A nanobody against a DUF952 protein from Arenimonas

Our target is a DUF952 domain-containing protein from Arenimonas, and the sequence may cover just one domain of it. Our binder is a nanobody of 115 residues.

The target: MSVQALPFGVYILAREADWARAHELGYWHTPALESEGFIHAASHEQVPGVYARHFADHVKVFVLKLDEAALVDYLQWDAHPVTGELYPHITAPIPLESVERVYEWPLEY

The starting nanobody: QVQLQESGGGLVQAGGSLRLSCAASGSIVSSAGATWYRQAPGKQREWVATMTKNGDTVYASSVEGRFTLSRDNAKNTVYLQMNSLKPEDTAVYYCNLMHRGRNYWGQGTQVTVSS

This is the structural model for those sequences.
């Protein structure tokens, strides 16, 4: 039995309720866009850590692979203020058309 | 202008099955994201299931394991196979296709599940 790694890319972690709300709106948006100026995202390697820190309450989450070419004008990489690790941030609402793949996390075999 | 036509709704007993169809007038289904919603009287519209343009499917927890999305690109049609239906699945079901930044909506089809 092996744990399958996510494909190379930039991802959003979404609770079911937030994903459902995004469908009503037509785009992915979080309060952080308004309060911080960007939506928090994660690289494929960062998804497990982000899940463990912020999403490990056993609620089903989706990991949304972004179409980076469609978002090129809005994607930036910023250093975490404590660790210095670069994290991807999206400076505009994300149209649902810009979500190219969706996985359930944790991945099932 | 692309038009969507939903069909397949009706009255069914609990435990039964229905297959909803969402047929597009243009050849967009193979490259569109498809989403089904439902709305029961007096309730907010509820997300049911999404198929991305690349064919990934995800479902609301209330329907996972019972509902299956599929598409037939040759017929420009998206399907929602609904099995093990429950009275709480009673709603008007709406199809949405998202293609090149545009949303296309159907008129809805009624599903009524009797106990």
């Amino acid at each position: 039995m092996s744990v399958q790694a996510l494909p190379f890319g930039v991802y959003i972690l979404a609770r079911e309720a937030d994903w459902a709300r995004a469908h009503e709106l037509g785009y992915w948006h979080t309060p952080a866009l308004e309060s911080e100026g960007f939506i928090h995202a994660a690289s494929h390697e960062q998804v497990p850590g982000v899940y463990a820190r912020h999403f490990a309450d056993h609620v089903k989450v989706f990991v949304l692979k972004l179409d980076e070419a469609a978002l090129v004008d809005y994607l930036q990489w910023d250093a975490h203020p404590v660790t210095g690790e670069l994290y991807p941030h999206i400076t505009a609402p994300i149209p649902l058309e810009s979500v190219e793949r969706v996985y359930e996390w944790p991945l099932e075999y | 202008q692309v038009q969507l036509q939903e069909s397949g709704g009706g009255l069914v007993q609990a435990g039964g099955s229905l297959r909803l169809s969402c047929a597009a007038s243009g050849s967009i289904v193979s490259s569109a994201g498809a989403t089904w919603y439902r709305q029961a009287p007096g309730k907010q519209r509820e997300w049911v299931a999404t198929m991305t343009k690349n064919g990934d499917t995800v479902y609301a927890s209330s329907v996972e394991g019972r509902f299956t999305l599929s598409r037939d690109n040759a017929k420009n049609t998206v399907y929602l196979q609904m099995n093990s239906l429950k009275p709480e699945d009673t709603a008007v079901y709406y199809c949405n296709l998202m293609h090149r930044g545009r949303n296309y909506w159907g008129q809805g089809t009624q599903v009524t599940v009797s106990s």

Numbering runs sequentially along each chain, with no antibody scheme. The site combines a target helix carrying E16, W19, A20 and H23, strands carrying F62 and E100 to V102, and nearby K60, L96 and E97. Initially, the nanobody's framework lies against the helix, CDR2 meets the strands, and CDR3 reaches L96 and E97. No experiment stands behind the structures or binding outcomes here; all are computed predictions.

Each mutant is built on, and compared with, the best design so far, which we call the parent. The residues we replace are always the binder's, and the residues they touch are the target's.

1. We begin with T50D+R100K. T50 packs against and hydrogen-bonds to H23, while the backbone of R100 bonds to E97. Under this pair, the interface is predicted to become far weaker, so the starting design remains the parent. No reliable pose emerges. Lysine could make the same backbone bond, which casts some suspicion on a charged aspartate in the packed interface, but neither replacement is tested alone.

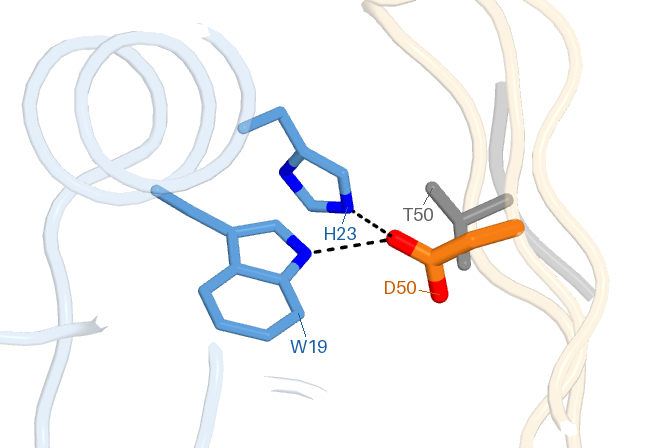
T50D beside target W19 and H23, with the old side chain gray, the new one orange and target residues blue. Throughout, dashed lines are the polar contacts of just the one model drawn; the discussion ignores those that don't recur across predictions.

2. Next is D56N+V58E. D56 packs and forms a salt bridge with R101 and bonds to the backbone of V102; V58 rests on F62 and V102. With these replacements, the binder is expected to hold the target far less firmly, and its placement is uncertain. Removing a paired charge and putting a new one against hydrophobic residues could both be costly.

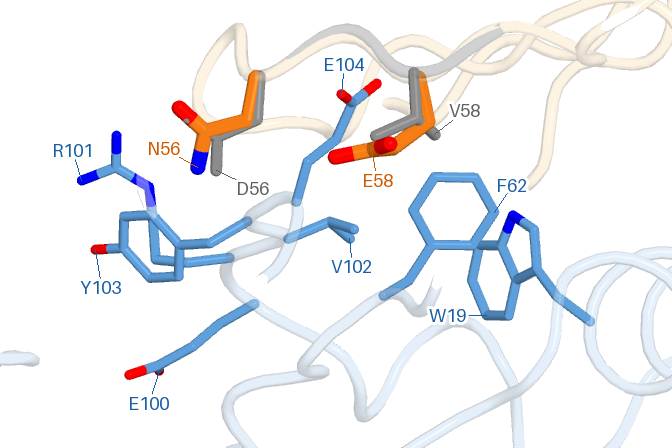
D56N+V58E laid onto the parent's pose, near target W19, F62, R101 and V102.

3. In T35S+R100K, T35 starts out against H23, and R100 has its backbone bond to E97. The predicted consequence is greatly weakened binding, with no dependable pose. Both replacements are conservative. Serine lacks a methyl group that may help packing, but R100K also appears in mutant 1 and could account for both results.

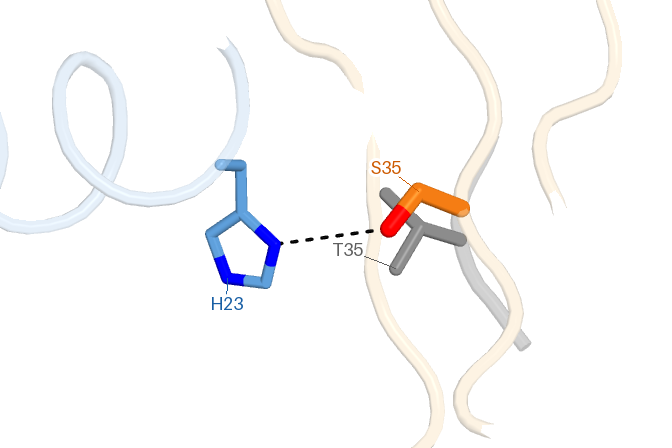
T35S next to target H23.

4. D56R+M98G changes the aspartate paired with R101 and the methionine lying on L96 and E97. With both applied, modelled binding is sharply reduced, and the nanobody finds no convincing position. Arginine would plausibly repel the target's R101, while glycine leaves no side chain to cover L96.

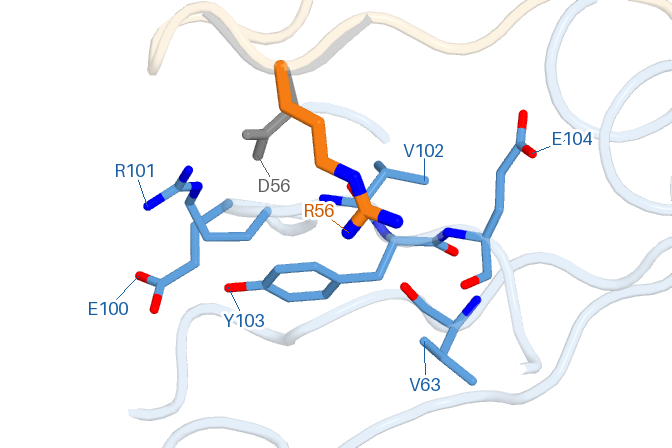
D56R laid onto the parent's pose, near target E100, R101 and V102.

5. Now take T52I+M98R. T52 touches V102, and M98 lies on L96 and E97. Under this pair, the computed interface becomes stronger, and the mutant becomes the parent. I52 packs on W19 and R101. R98 packs on G26 and L96, bonds to the G26 backbone and forms a salt bridge with E97. The binder's T50 moves its hydrogen bond from the target's H23 to W19, and its D56 gains packing on V102. Added hydrophobic surface and a complementary charge may both help, though we cannot divide the credit.

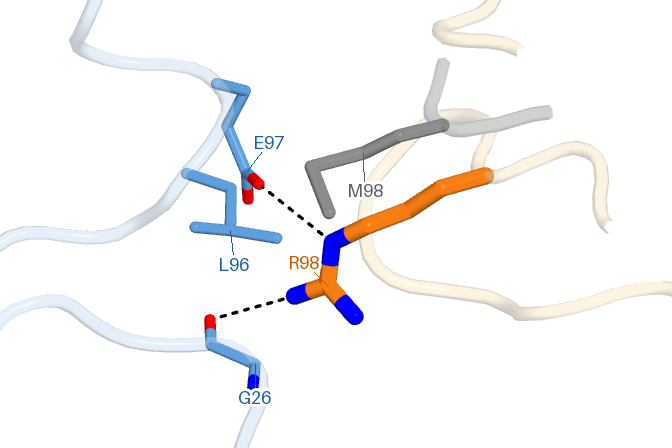
M98R with target G26, L96 and E97.

6. We come to T35E+N54W+T57M. N54 bonds to the backbone of E100, while T35 and T57 only graze H23 and V102, respectively. With these three, the binder is predicted to grip far less firmly, and we keep the parent. No trustworthy pose is found. All three side chains grow, so crowding is a possible cause.

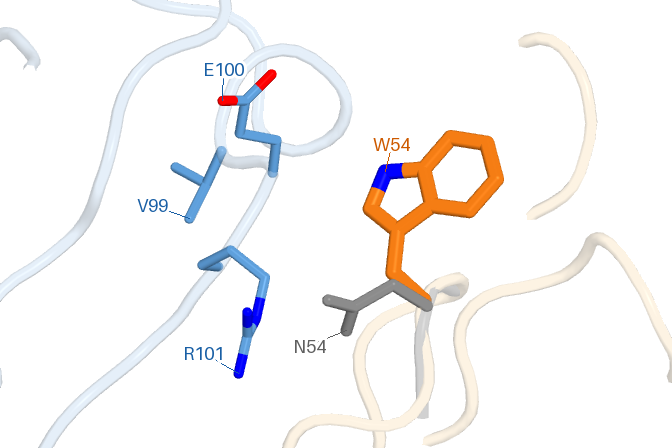
N54W laid onto the parent's pose, beside target V99, E100 and R101.

7. R98M+G101R restores methionine where arginine contacts G26, L96 and E97, and replaces a glycine that just brushes E97. The expected consequence is much weaker binding, without a settled pose. The salt bridge from position 98 is forfeited, but methionine is workable in the starting design, so a bulky arginine in place of the flexible CDR3 glycine may matter too.

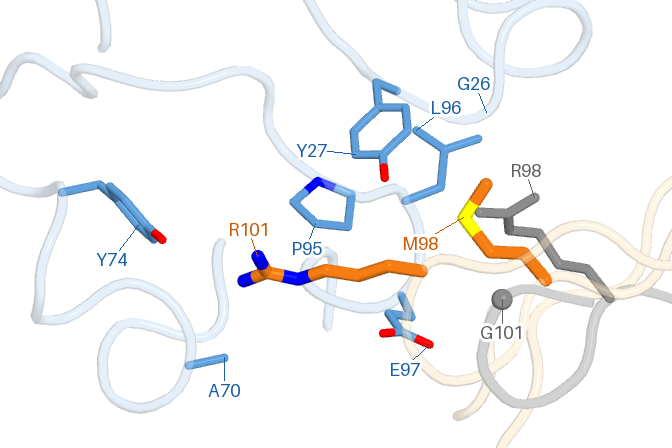
R98M+G101R among target residues including G26, L96 and E97.

8. In T50N+R98Y, T50 begins packed against and bonded to W19, and R98 is paired with E97. With these applied, predicted binding drops steeply, and the pose is unresolved. Asparagine lacks threonine's methyl group, and a rigid tyrosine may fit poorly where a flexible chain reaches between G26 and L96.

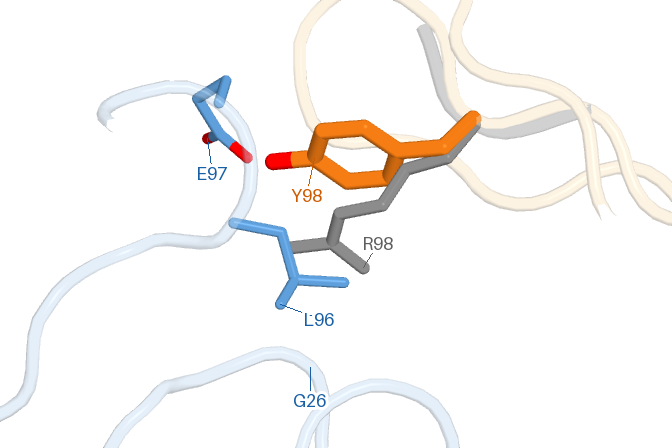
R98Y laid onto the parent's pose, near target G26, L96 and E97.

9. Consider V58I+G101A. V58 sits against W19, F62 and V102, and G101 hardly touches E97. Under this pair, the modelled interface becomes weaker, and the parent stays. I58 keeps the same three partners and the A101 backbone bonds to E97, while the binder's D56 loses its packing on the target's V102. The larger isoleucine might nudge its neighbor, but the contacts offer no clear explanation.

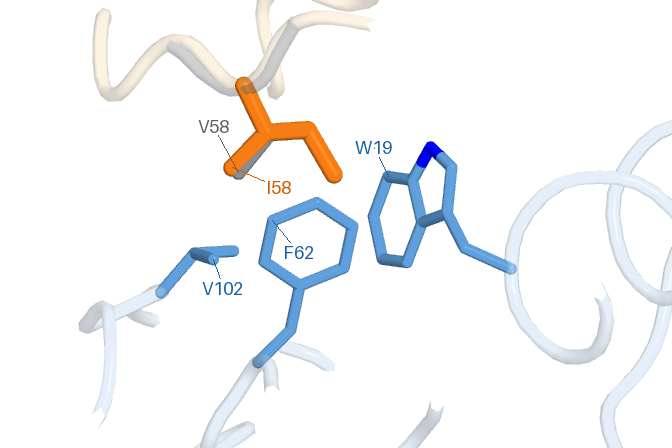
V58I against target W19, F62 and V102.

10. N54Q+D56S+Y59G changes three CDR2 residues: N54 bonds to the E100 backbone, D56 engages R101 and V102, and the Y59 backbone bonds to K60. With them, the binder is computed to hold on far less firmly. It adopts another pose, where Q54 and S56 have no consistent partner and G59 skims E34. Losing the polar links to the strand probably helps dislodge it.

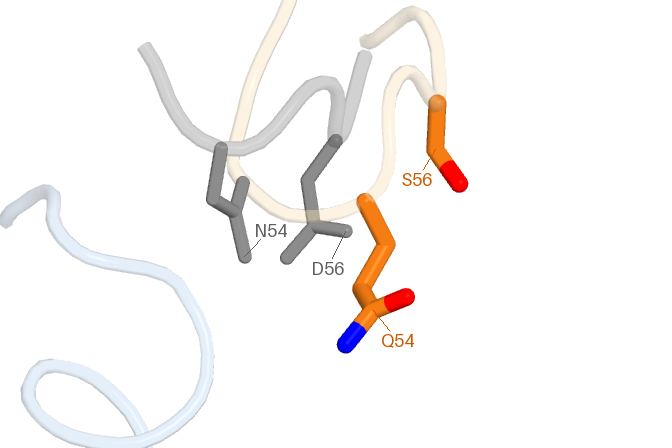
D56S and N54Q, with the parent laid onto the mutant's pose and no target residue close enough to draw.

11. Next, I52F+V58L, where I52 packs on W19 and R101, and V58 on W19, F62 and V102. The predicted consequence is severely weakened binding. The nanobody relocates, putting F52 on L25, Y27, H29 and P93, and L58 on H29 and E34. Hydrophobicity alone seems insufficient; the original site may lack room for these larger shapes.

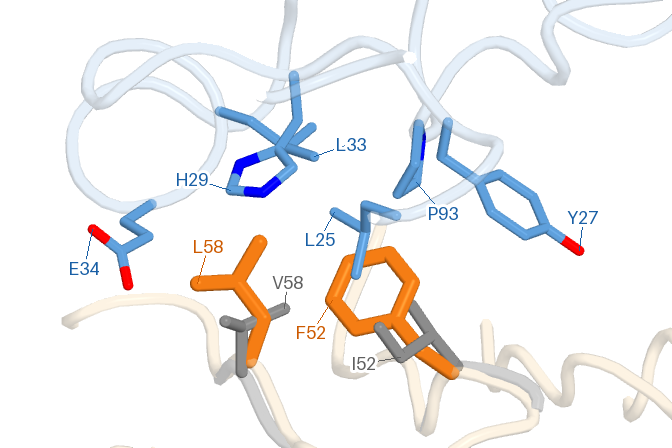
I52F+V58L near target L25, Y27, H29, E34 and P93, with the parent laid onto the mutant's pose.

12. T35K+T50D replaces one threonine in light contact with H23 and another bonded to W19. With both applied, binding is expected to be greatly reduced, and no credible pose appears. Burying charges against the helix is a likely cost, consistent with the earlier mutant containing T50D.

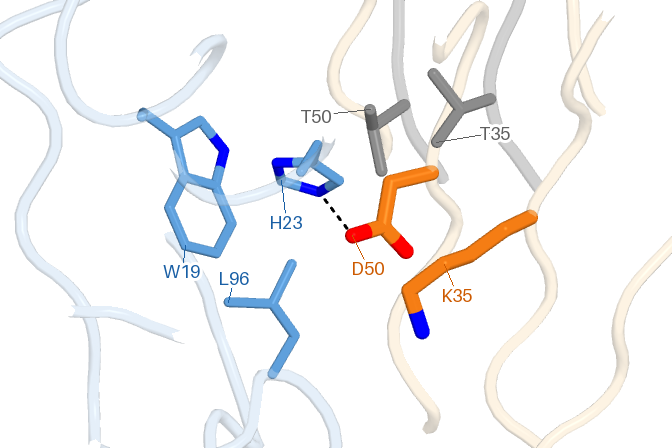
T35K+T50D near target W19, H23 and L96.

13. In T35S+D56Y, T35 only grazes H23, whereas D56 holds both R101 and V102. Under this pair, the predicted interface becomes far weaker. The pose changes, leaving S35 without a regular contact and Y56 on L25. Every mutant lacking the binder's D56 has fared badly, suggesting that its charge and compact size anchor CDR2, although it is never replaced alone.

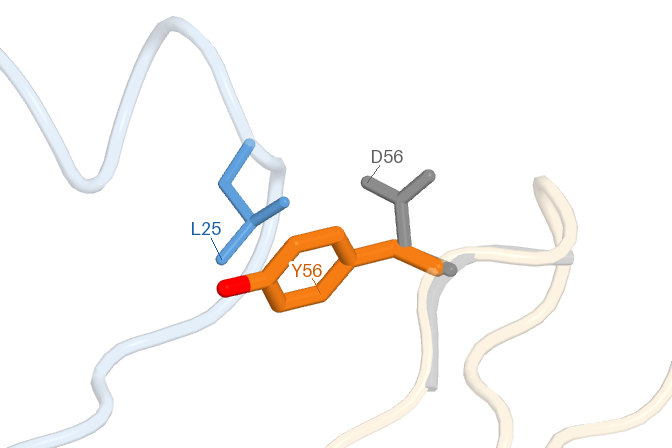
D56Y beside target L25, with the parent laid onto the mutant's pose.

14. T50Q+R98Y revisits the threonine bonded to W19 and the arginine spanning G26, L96 and E97. With these, the modelled binder holds the target much less firmly and cannot be placed with confidence. A longer amide at position 50 offers no rescue, though the tyrosine shared with mutant 8 could explain both results.

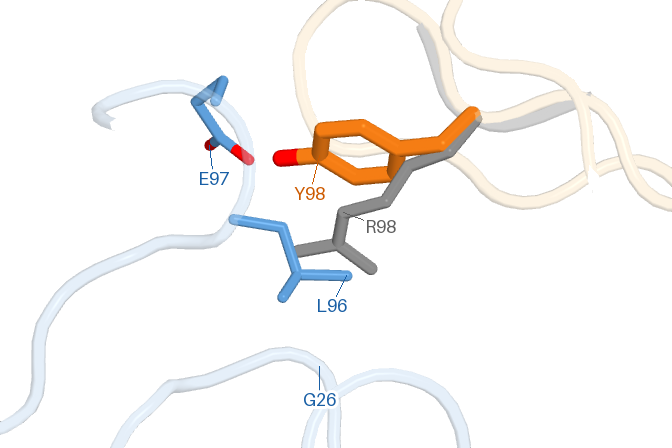
R98Y set into the parent's pose, alongside target G26, L96 and E97.

15. For N54E+Y59W, recall that N54 bonds to the backbone of E100, and Y59 uses its own backbone to reach K60. The computed consequence is weakened binding. In a different pose, E54 has no lasting contact and W59 brushes E34. Glutamate may be unwelcome near the target's E100, but tryptophan's bulk could also be responsible.

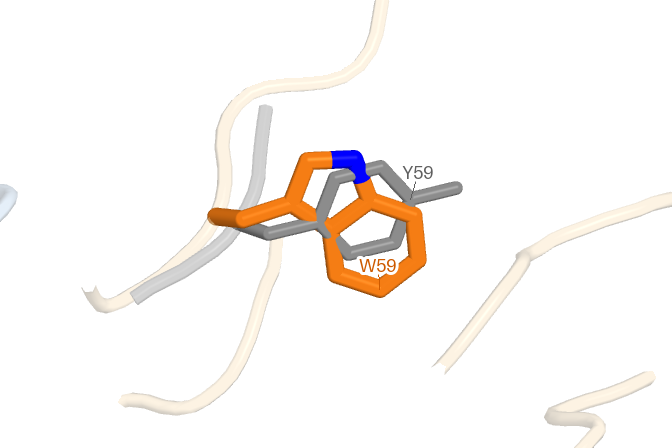
Y59W, with the parent laid onto the mutant's pose and no target residue within drawing range.

16. T50V+R98H again changes the partners of W19 and E97. With the pair applied, predicted binding is heavily reduced, and no clear pose results. Valine keeps threonine's shape but cannot supply its hydrogen bond, and histidine is shorter than arginine and mostly uncharged. Either difference could matter.

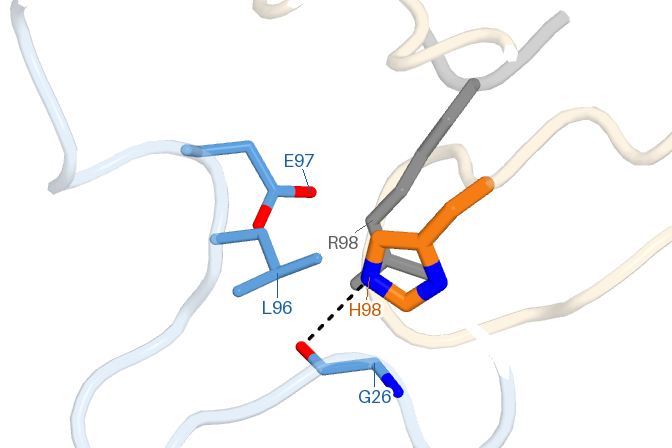
R98H with target G26, L96 and E97.

17. T35N+T50H+Y59D alters a faint contact with H23, the hydrogen bond to W19, and the residue whose backbone meets K60. Under these replacements, the interface is expected to become far weaker, and the binder's position is in doubt. Larger residues at 35 and 50 may crowd the helix, and aspartate at 59 removes an aromatic ring that may support CDR2.

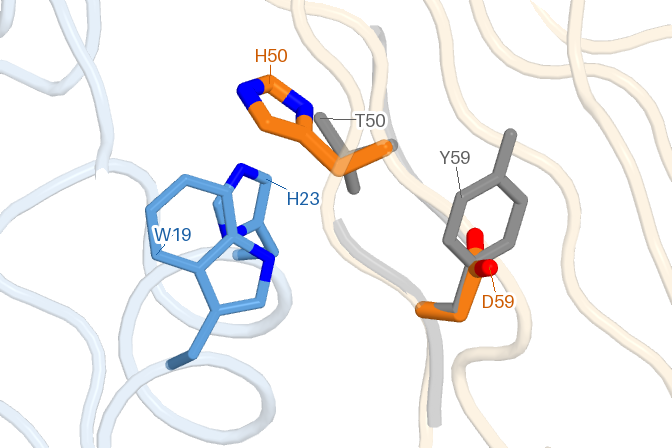
T50H and Y59D laid onto the parent's pose, with target W19 and H23.

18. Now G33L+I52V+R98Q. G33 has no regular partner, I52 lies on W19 and R101, and R98 contacts G26, L96 and E97. With this trio, the binder is predicted to hold more firmly, giving us a new parent. L33 packs on L96 and E97, V52 lies along V99 through V102, and Q98 bonds to the backbones of L96 and E97. The binder's T35 and Y37 regain their hold on the target's H23, while its T50 and Y59 lose their bonds to W19 and K60. Leucine plausibly fills empty space while the smaller valine seats closer to the strand. Evidently this combination can spare the salt bridge to E97.

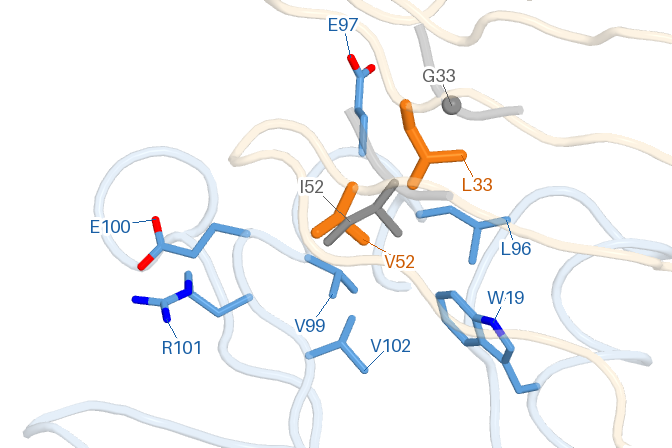
G33L and I52V with target W19, L96, E97 and V99 through V102.

19. In V58T+Q98R, V58 starts against W19, F62 and V102, and Q98 bonds to the backbones of L96 and E97. The predicted consequence is strengthened binding, and both replacements are kept. T58 still packs on F62 and V102 and now hydrogen-bonds to W19. R98 packs on L96 without recovering its salt bridge. The binder's T50 gains packing on H23, its W47 leaves E16, and its N54 loses the bond to E100. Threonine probably suits this spot by adding a hydroxyl within valine's outline, though arginine may contribute too.

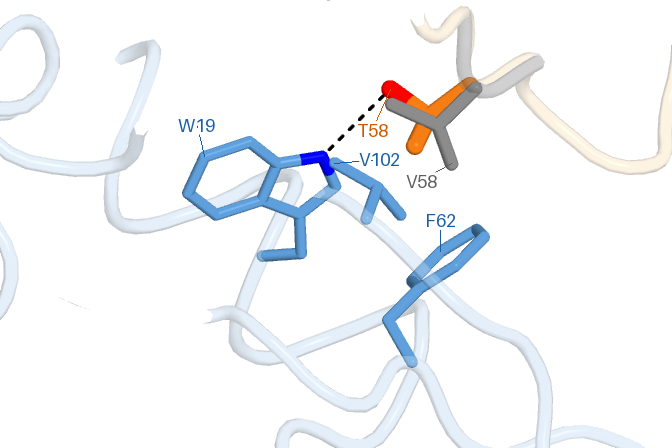
V58T against target W19, F62 and V102.

Mutant 19 is the best design overall, with a confidently modelled interface and far better predicted binding than the start. Its net changes are G33L+T52V+V58T+M98R.

The final nanobody: QVQLQESGGGLVQAGGSLRLSCAASGSIVSSALATWYRQAPGKQREWVATMVKNGDTTYASSVEGRFTLSRDNAKNTVYLQMNSLKPEDTAVYYCNLRHRGRNYWGQGTQVTVSS

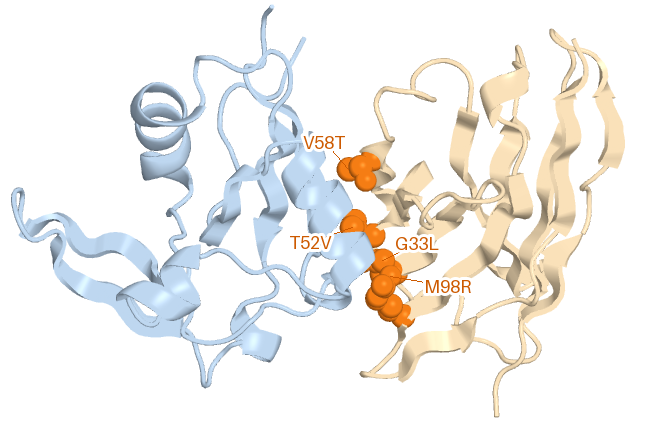
The whole final complex, with the target pale blue, the binder pale orange and side chains that differ from the start as orange spheres.

So what does this target want? Against its helix, the predictions favor small threonines at binder positions 35 and 50, with the framework's Y37 on H23 and W47 across W19, A20 and H23. Along its strands, they favor compact, branched residues, valine at 52 and threonine at 58, together with aspartate at 56 to pair with R101 and bond to the V102 backbone. Over the target's L96 and E97, they favor leucine at 33 and a long, flexible side chain at 98, arginine or glutamine, with glycine kept at 101. At the rim, the binder's K53, S61 and E64 make polar links to the target's D67, E16 and K60, respectively, though none is varied here.

The predictions argue against charge or bulk at binder positions 35 and 50, giving up D56, an aromatic at 52, larger side chains at 58, and rings or glycine at 98. Because every mutant combines replacements, these preferences remain inferences about a close fit made largely from small side chains.